Engineer: The target, a phage tail protein from Clostridium, is: MASDVITDKAKEKMVKARAGDITFPKITHMVFGDGAIEEDGKPIAPFSSDNSLKNELIKKAIDGHTYPSINICRYSCTLTKEDLVDKNINEIGLVDAEGDLICIKTFGNKYKDSDMEMIFEIDDEF

The starting nanobody, numbered sequentially, is: QVQLQESGGGLVQAGGSLRLSCAASGRTDIILFMGWFRQAPGKEREFVATILRTSGKTYYTDSVKGRFTISRDNAKNTVYLQMNSLKPDDTAVYYCAALTRGGKPISKAEDYDYWGQGTQVTVSS

Here is the predicted structure of the unmutated complex.
Amino acid sequence: MASDVITDKAKEKMVKARAGDITFPKITHMVFGDGAIEEDGKPIAPFSSDNSLKNELIKKAIDGHTYPSINICRYSCTLTKEDLVDKNINEIGLVDAEGDLICIKTFGNKYKDSDMEMIFEIDDEF
Amino acid sequence: QVQLQESGGGLVQAGGSLRLSCAASGRTDIILFMGWFRQAPGKEREFVATILRTSGKTYYTDSVKGRFTISRDNAKNTVYLQMNSLKPDDTAVYYCAALTRGGKPISKAEDYDYWGQGTQVTVSS
């Protein structure tokens, strides 16, 4: 089961950018972690007030983005064979050019080994 | 929903070249990777090459590195597989496939959501 949230920081930036007080910072990175899971294996839902992943393991530049609909920008990031070997991944997020966490997605553990690359995606929805 | 159509297969002598094409239609904006798998008689379908739609980064199985090149034309929603220095062991039905959901390896056939009908490549010795 997956849960996702747009952060309070992201919402603050959205209203300020709309008002003309700031320029929207670009999404630049995806962050990956293994802290969003209970000992029984159930995912922990993120809170909009979160400023970080529960336990960040790696930060990587996004692959790029697409637009699956008029209000959704889909970002992806591909982990190499060398990334996060023998780790479970259960949380990801998008980080903007100012270093702020914009959204968080949590899910059940996904095991990464050294045998193949893995892709992850998360949607930024307005 | 995504539809995929391959073309370009055929018969070629060892050492020769072929270029495969795969045109995508429908909801092409949900595609993360487009790539090629192949299946020889009596074998499981195996990963050949895949290309990331956004950046164009490419990934290959070891046995084709340096001989095969995957490329894309996003304006046409088409990917190409240039196959050079072909060997009899490259003989197979080649399938185009699209990966549309994350949290997945990029080289496993079971994780690709959409498939073409396949095109036969035969390399004679």
């Amino acid at each position: 089961m997956a849960s996702d949230v747009i952060t309070d920081k992201a919402k603050e930036k959205m209203v300020k950018a709309r008002a003309g007080d700031i320029t929207f910072p670009k999404i630049t990175h995806m962050v990956f972690g293994d802290g969003a899971i209970e000992e029984d294996g159930k995912p922990i839902a993120p809170f909009s007030s979160d400023n970080s992943l529960k336990n960040e393991l790696i930060k990587k530049a996004i692959d790029g983005h697409t637009y699956p609909s008029i209000n959704i920008c889909r970002y992806s990031c591909t982990l190499t064979k060398e990334d996060l070997v023998d780790k479970n991944i259960n949380e990801i997020g998008l980080v903007d050019a100012e270093g702020d966490l914009i959204c968080i997605k949590t899910f059940g553990n996904k095991y990464k080994d050294s045998d193949m690359e893995m892709i992850f995606e998360i949607d930024d929805e307005f | 929903q995504v539809q995929l159509q391959e073309s370009g297969g055929g018969l070629v002598q060892a050492g020769g070249s072929l270029r495969l094409s795969c045109a995508a239609s429908g909801r092409t904006d949900i595609i993360l990777f487009m790539g090629w798998f192949r299946q020889a008689p009596g074998k499981e379908r195996e990963f050949v090459a895949t290309i990331l739609r956004t950046s164009g980064k490419t990934y290959y199985t070891d046995s084709v590195k340096g001989r095969f090149t995957i490329s894309r034309d996003n304006a046409k929603n088409t990917v190409y597989l240039q196959m050079n220095s072909l060997k009899p062991d490259d003989t197979a039905v080649y399938y185009c496939a699209a990966l549309t959901r994350g949290g997945k390896p990029i080289s496993k056939a079971e994780d690709y959501d959409y498939w073409g009908q396949g095109t036969q490549v035969t390399v004679s010795s």

Where do they meet?

Analyst: Mainly along the target's strands. The nanobody's CDR3 loop pairs backbone to backbone with target Glu117 and Ile119, CDR1 leans against that same isoleucine, and CDR2 covers the target's Asp63 to His65. All structures and binding effects here are computed and would need experimental confirmation.

Engineer: Should Lys104Ile, in CDR3, go into affinity maturation?

Analyst: No; it seems to undermine predicted binding severely. Lys104 forms a backbone hydrogen bond with target Ile119, and the variant has no reliable docking position. Isoleucine keeps those backbone atoms, so the contacts don't explain the loss.

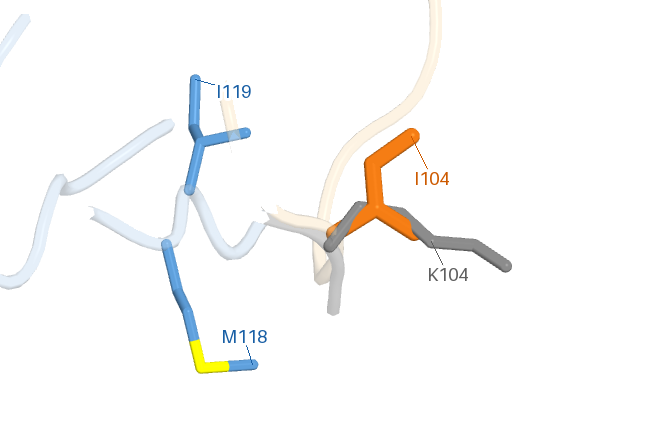
Lys104Ile near target Met118 and Ile119, with the old side chain gray, the new one orange and target residues blue. Throughout, dashed lines are the polar contacts of just the one model drawn; some don't hold up in repeat predictions, and the text doesn't count them.

Engineer: Summarise the consequence of Ile30Glu in CDR1 with Arg53Trp and Thr54Ser in CDR2.

Analyst: Enhanced predicted binding, making this the running best. Position 30 still only grazes target Arg74, position 53 still has no lasting partner, and the smaller Ser54 rests against target Gly64 and His65 as threonine does. Nothing there singles out a cause.

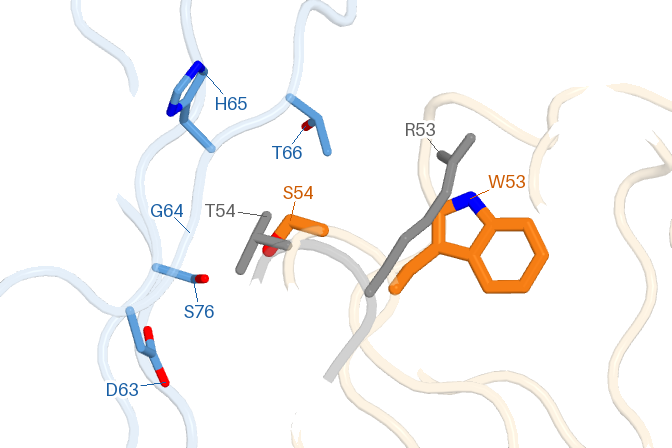
Thr54Ser and Arg53Trp near target Asp63, Gly64, His65 and Ser76.

Engineer: Is binding lost with Tyr59His, in CDR2?

Analyst: Yes, predicted binding declines steeply. Tyr59 lies against target Glu117, while the histidine variant finds no convincing fit. The smaller ring may lack tyrosine's reach and contact surface.

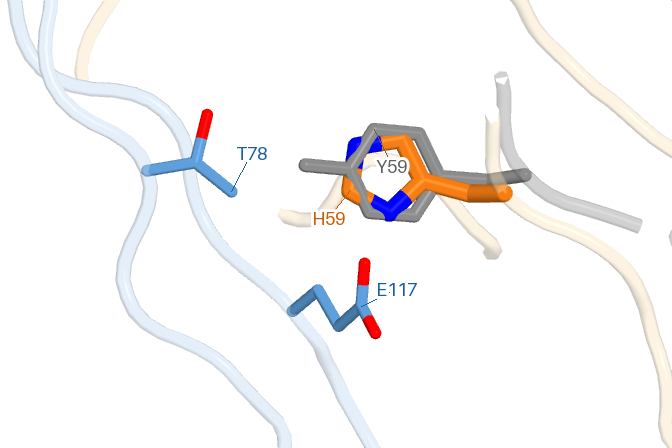
Tyr59His beside target Thr78 and Glu117.

Engineer: Should I expect Leu52Tyr in CDR2, with Pro105Val and Lys108Asn in CDR3, to leave binding intact or change it?

Analyst: Change it, much for the worse, the model says. In the running best, Leu52 meets target Asp63, Pro105 sits against target Met116 and Met118, and Lys108 brushes that Met116. The variant cannot be placed with confidence. Tyrosine could crowd the site or valine loosen the loop, but their effects are inseparable.

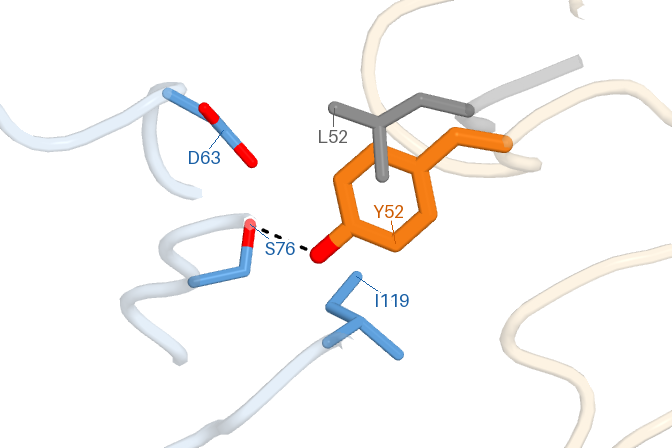
Leu52Tyr near target Asp63, Ser76 and Ile119.

Engineer: Is Phe33Arg, in CDR1, worth taking forward?

Analyst: No; predicted binding suffers badly. Phe33 makes a hydrophobic contact with target Ile119, and with arginine no dependable complex emerges. Burying a charge against that nonpolar side chain is probably costly.

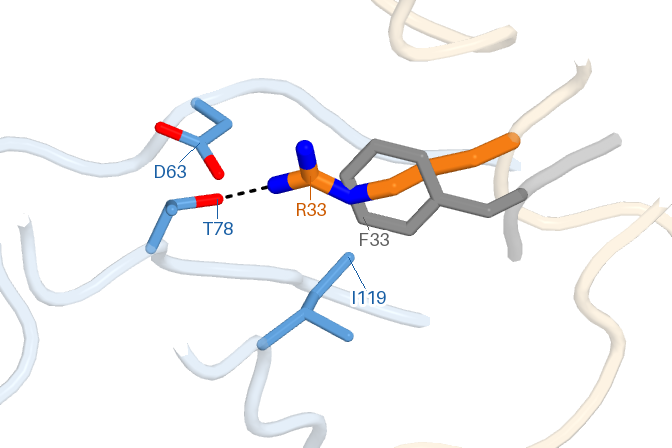
Phe33Arg near target Asp63, Thr78 and Ile119.

Engineer: What is the consequence of Leu32Asn, next door?

Analyst: Greatly reduced predicted binding. Leu32 nestles against target Ile119 and Glu121, whereas asparagine leaves the docking uncertain. A polar amide likely substitutes poorly for leucine's greasy surface.

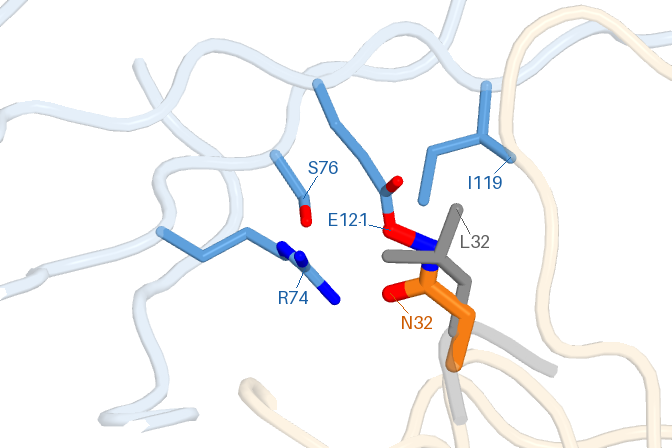
Leu32Asn near target Arg74, Ile119 and Glu121.

Engineer: Is binding lost with Ser55Ile and Tyr59Thr in CDR2, plus Ile106His in CDR3?

Analyst: Yes, it falls sharply in the prediction, with no settled arrangement. Ser55 hydrogen-bonds to the backbone of target Asp63, and Tyr59 meets target Glu117. Ile106 bonds to that glutamate's backbone and touches both it and target Ile119. Losing the serine hydroxyl, the ring or the hydrophobic side chain could each matter.

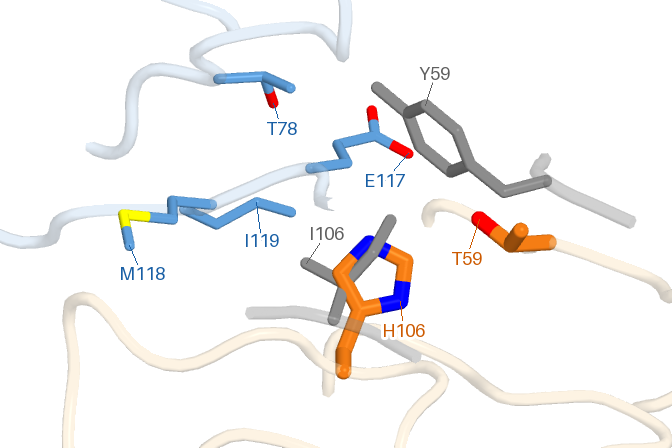
Ile106His and Tyr59Thr near target Thr78, Glu117 and Ile119.

Engineer: Would Ser55Pro, Gly103Ser and Ile106Leu leave binding intact?

Analyst: They change it, far for the worse by prediction, and no trustworthy fit remains. Proline lacks Ser55's hydroxyl, while Gly103 and Ile106 in CDR3 pair with the backbone of target Ile119 and Glu117. That pairing may rely on glycine's flexibility or isoleucine's shape, though neither swap is isolated.

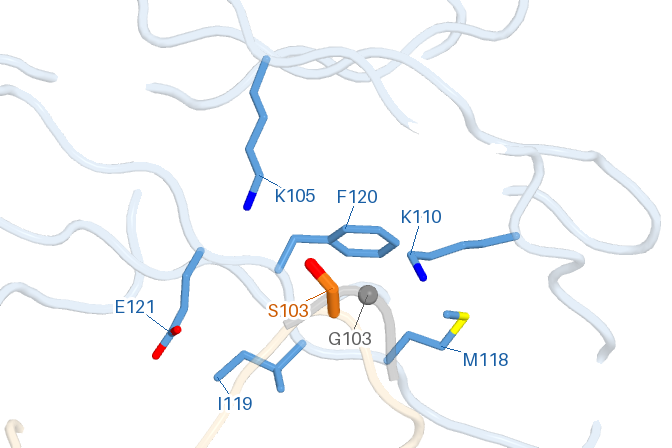
Gly103Ser near target Met118, Ile119, Phe120 and Glu121.

Engineer: Should Asp29Gln and Glu30Ile in CDR1, with Lys104Thr, go into maturation?

Analyst: Yes; they seem to boost predicted binding, and become the running best. Position 29 trades contact with target Pro68 for a hydrogen bond from its own backbone to target Thr66. Restored Ile30 meets Pro68 instead of skimming Arg74, and the nanobody's Arg27 gains a bond to that proline's backbone. Thr104 keeps the pairing with target Ile119. A better-seated CDR1 may help, as may strand-friendly threonine, although isoleucine also favors strands and fares badly at 104.

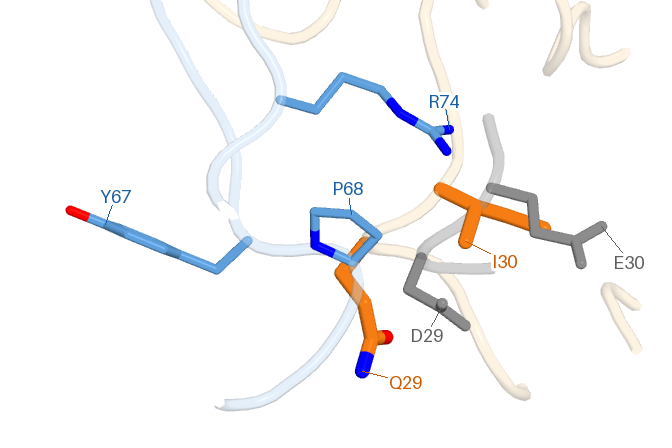
Asp29Gln and Glu30Ile near target Tyr67, Pro68 and Arg74.

Engineer: Summarise the effect of Leu52Gln and Tyr59Gly, with Gly102Ser in CDR3.

Analyst: Much weaker predicted binding, without a credible complex. Leu52 touches target Asp63, Tyr59 touches target Glu117, and Gly102's backbone hydrogen-bonds to target Glu121. Removing the ring plausibly hurts, given the histidine result, but the other swaps may contribute.

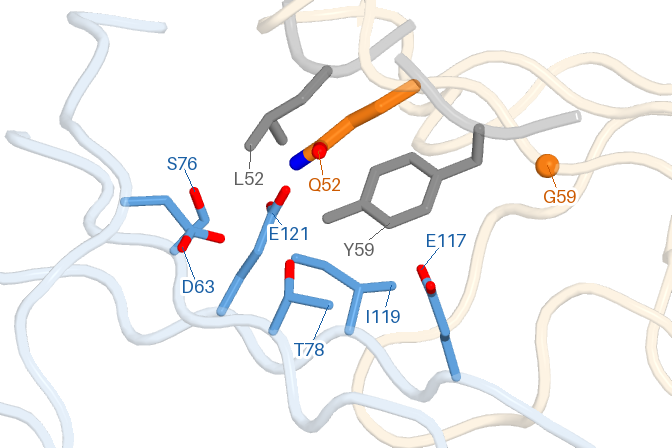
Leu52Gln and Tyr59Gly near target Asp63, Thr78 and Glu117.

Engineer: Is binding lost with Ser54Thr, Thr104Lys and Ser107Pro?

Analyst: Yes, computed binding drops heavily, and the nanobody's placement becomes doubtful. Ser54 touches target Gly64, Thr104 pairs with target Ile119, and Ser107 in CDR3 has no regular partner. Two swaps restore starting residues, which makes proline a suspect: it could distort the backbone beside Ile106. The reversions may cost something too.

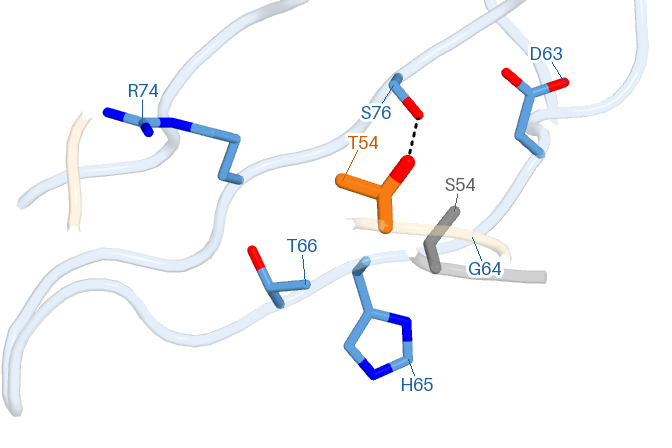
Ser54Thr near target Asp63, Gly64, His65 and Ser76.

Engineer: Do Leu32Tyr, Arg101Val and Ser107Phe preserve binding or change it?

Analyst: They change it, considerably for the worse in the model, leaving no clear docking. Leu32 contacts target Ile119 and Glu121, while in CDR3 Arg101 only grazes that glutamate and Ser107 makes no consistent contact. Tyrosine may be too bulky at 32, but the blame cannot be assigned.

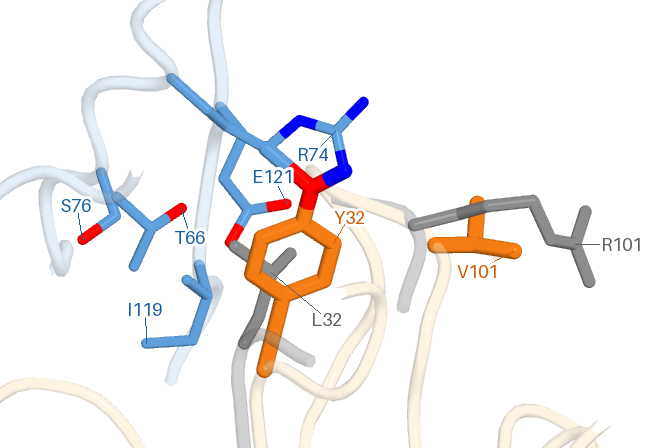
Leu32Tyr and Arg101Val near target Arg74, Ile119 and Glu121.

Engineer: Should Leu52Lys, Thr104Ile and Ile106Thr go forward?

Analyst: No; they seem to damage predicted binding severely. Lysine might in principle pair with Leu52's neighbor, target Asp63, yet no reliable complex appears. Positions 104 and 106 both bond to the target's backbone; isoleucine at 104 already fares poorly alone, and threonine at 106 offers target Ile119 less hydrophobic surface.

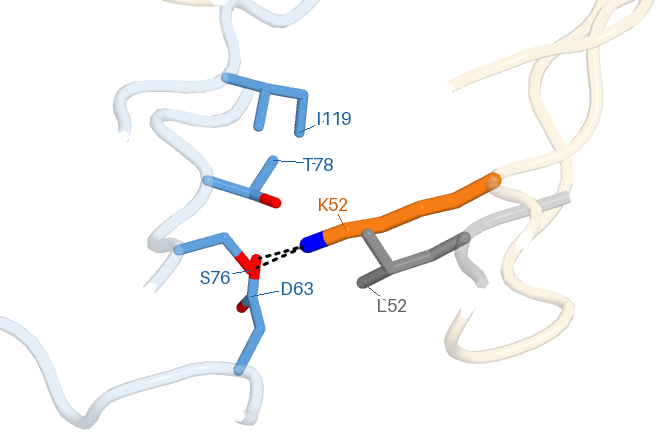
Leu52Lys near target Asp63, Ser76 and Thr78.

Engineer: What does Phe33Met do to binding?

Analyst: It enhances predicted binding, giving a new running best. Met33 keeps the contact with target Ile119. In CDR2, Ser54 gains contact with target His65 and a hydrogen bond to target Ser76, and Lys57 forms a salt bridge with target Asp63. Arg27 loses its bond to target Pro68. Flexible and, unlike arginine, uncharged, methionine may let CDR2 settle closer while still covering the isoleucine.

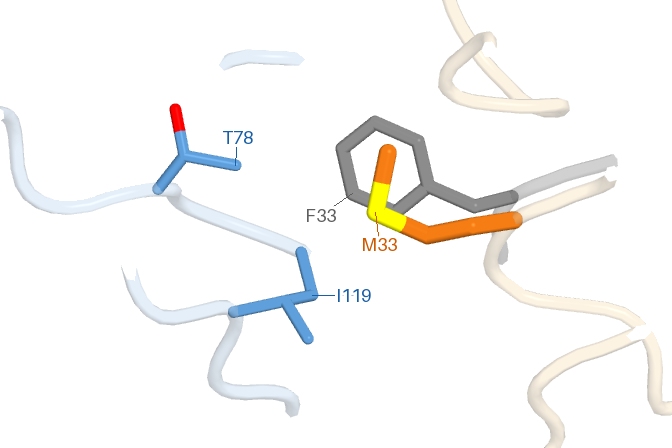
Phe33Met beside target Thr78 and Ile119.

Engineer: Is binding lost with Leu32Ala, Gly103Pro and Pro105Arg?

Analyst: Yes, predicted binding declines drastically, with no convincing placement. Leu32 rests against target Glu121, Gly103 pairs with target Ile119, and Pro105 touches target Met116. Alanine shrinks a contact, proline lacks a backbone hydrogen to donate, and arginine puts charge beside methionine; any could be responsible.

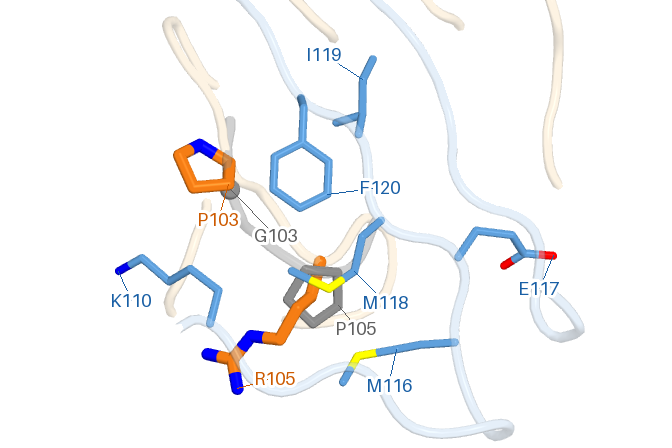
Gly103Pro and Pro105Arg near target Met116, Met118 and Ile119.

Engineer: Which design comes out best overall?

Analyst: The one carrying Asp29Gln, Phe33Met, Arg53Trp, Thr54Ser and Lys104Thr. It is predicted to bind far better than the start, with a confidently modelled interface.

Its sequence is: QVQLQESGGGLVQAGGSLRLSCAASGRTQIILMMGWFRQAPGKEREFVATILWSSGKTYYTDSVKGRFTISRDNAKNTVYLQMNSLKPDDTAVYYCAALTRGGTPISKAEDYDYWGQGTQVTVSS

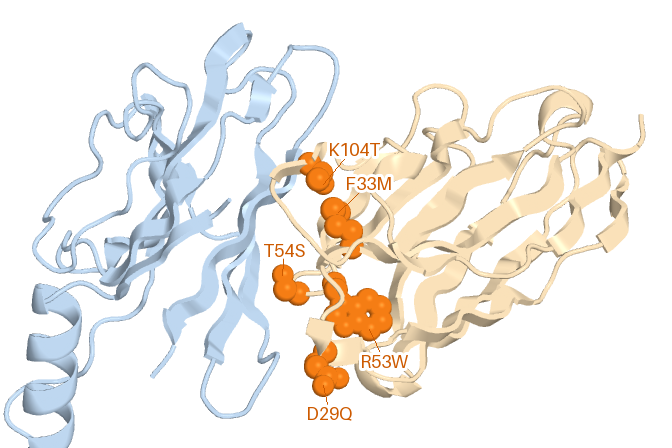
The final complex, target pale blue and nanobody pale orange, with side chains that differ from the start as orange spheres.

Engineer: What does this target want from a binder?

Analyst: The predictions favor a CDR3 that pairs with the backbone of target Glu117 and Ile119 and reaches Glu121, here through Gly102, Gly103, Thr104 and Ile106, with Pro105 against target Met116. They favor nonpolar cover for target Ile119 from Met33, Leu99 and Ile106, with Leu32 alongside at target Glu121.

In CDR2, the favored design has Leu52 and positively charged Lys57 at target Asp63, small Ser54 bonding to target Ser76, and Tyr59 lying against target Glu117 and hydrogen-bonding to target Thr78.

Single swaps argue against asparagine at 32, arginine at 33, histidine at 59 and isoleucine at 104. Replacing Leu52, Gly103, Pro105 or Ile106 also looks risky, though that evidence comes only from combined swaps.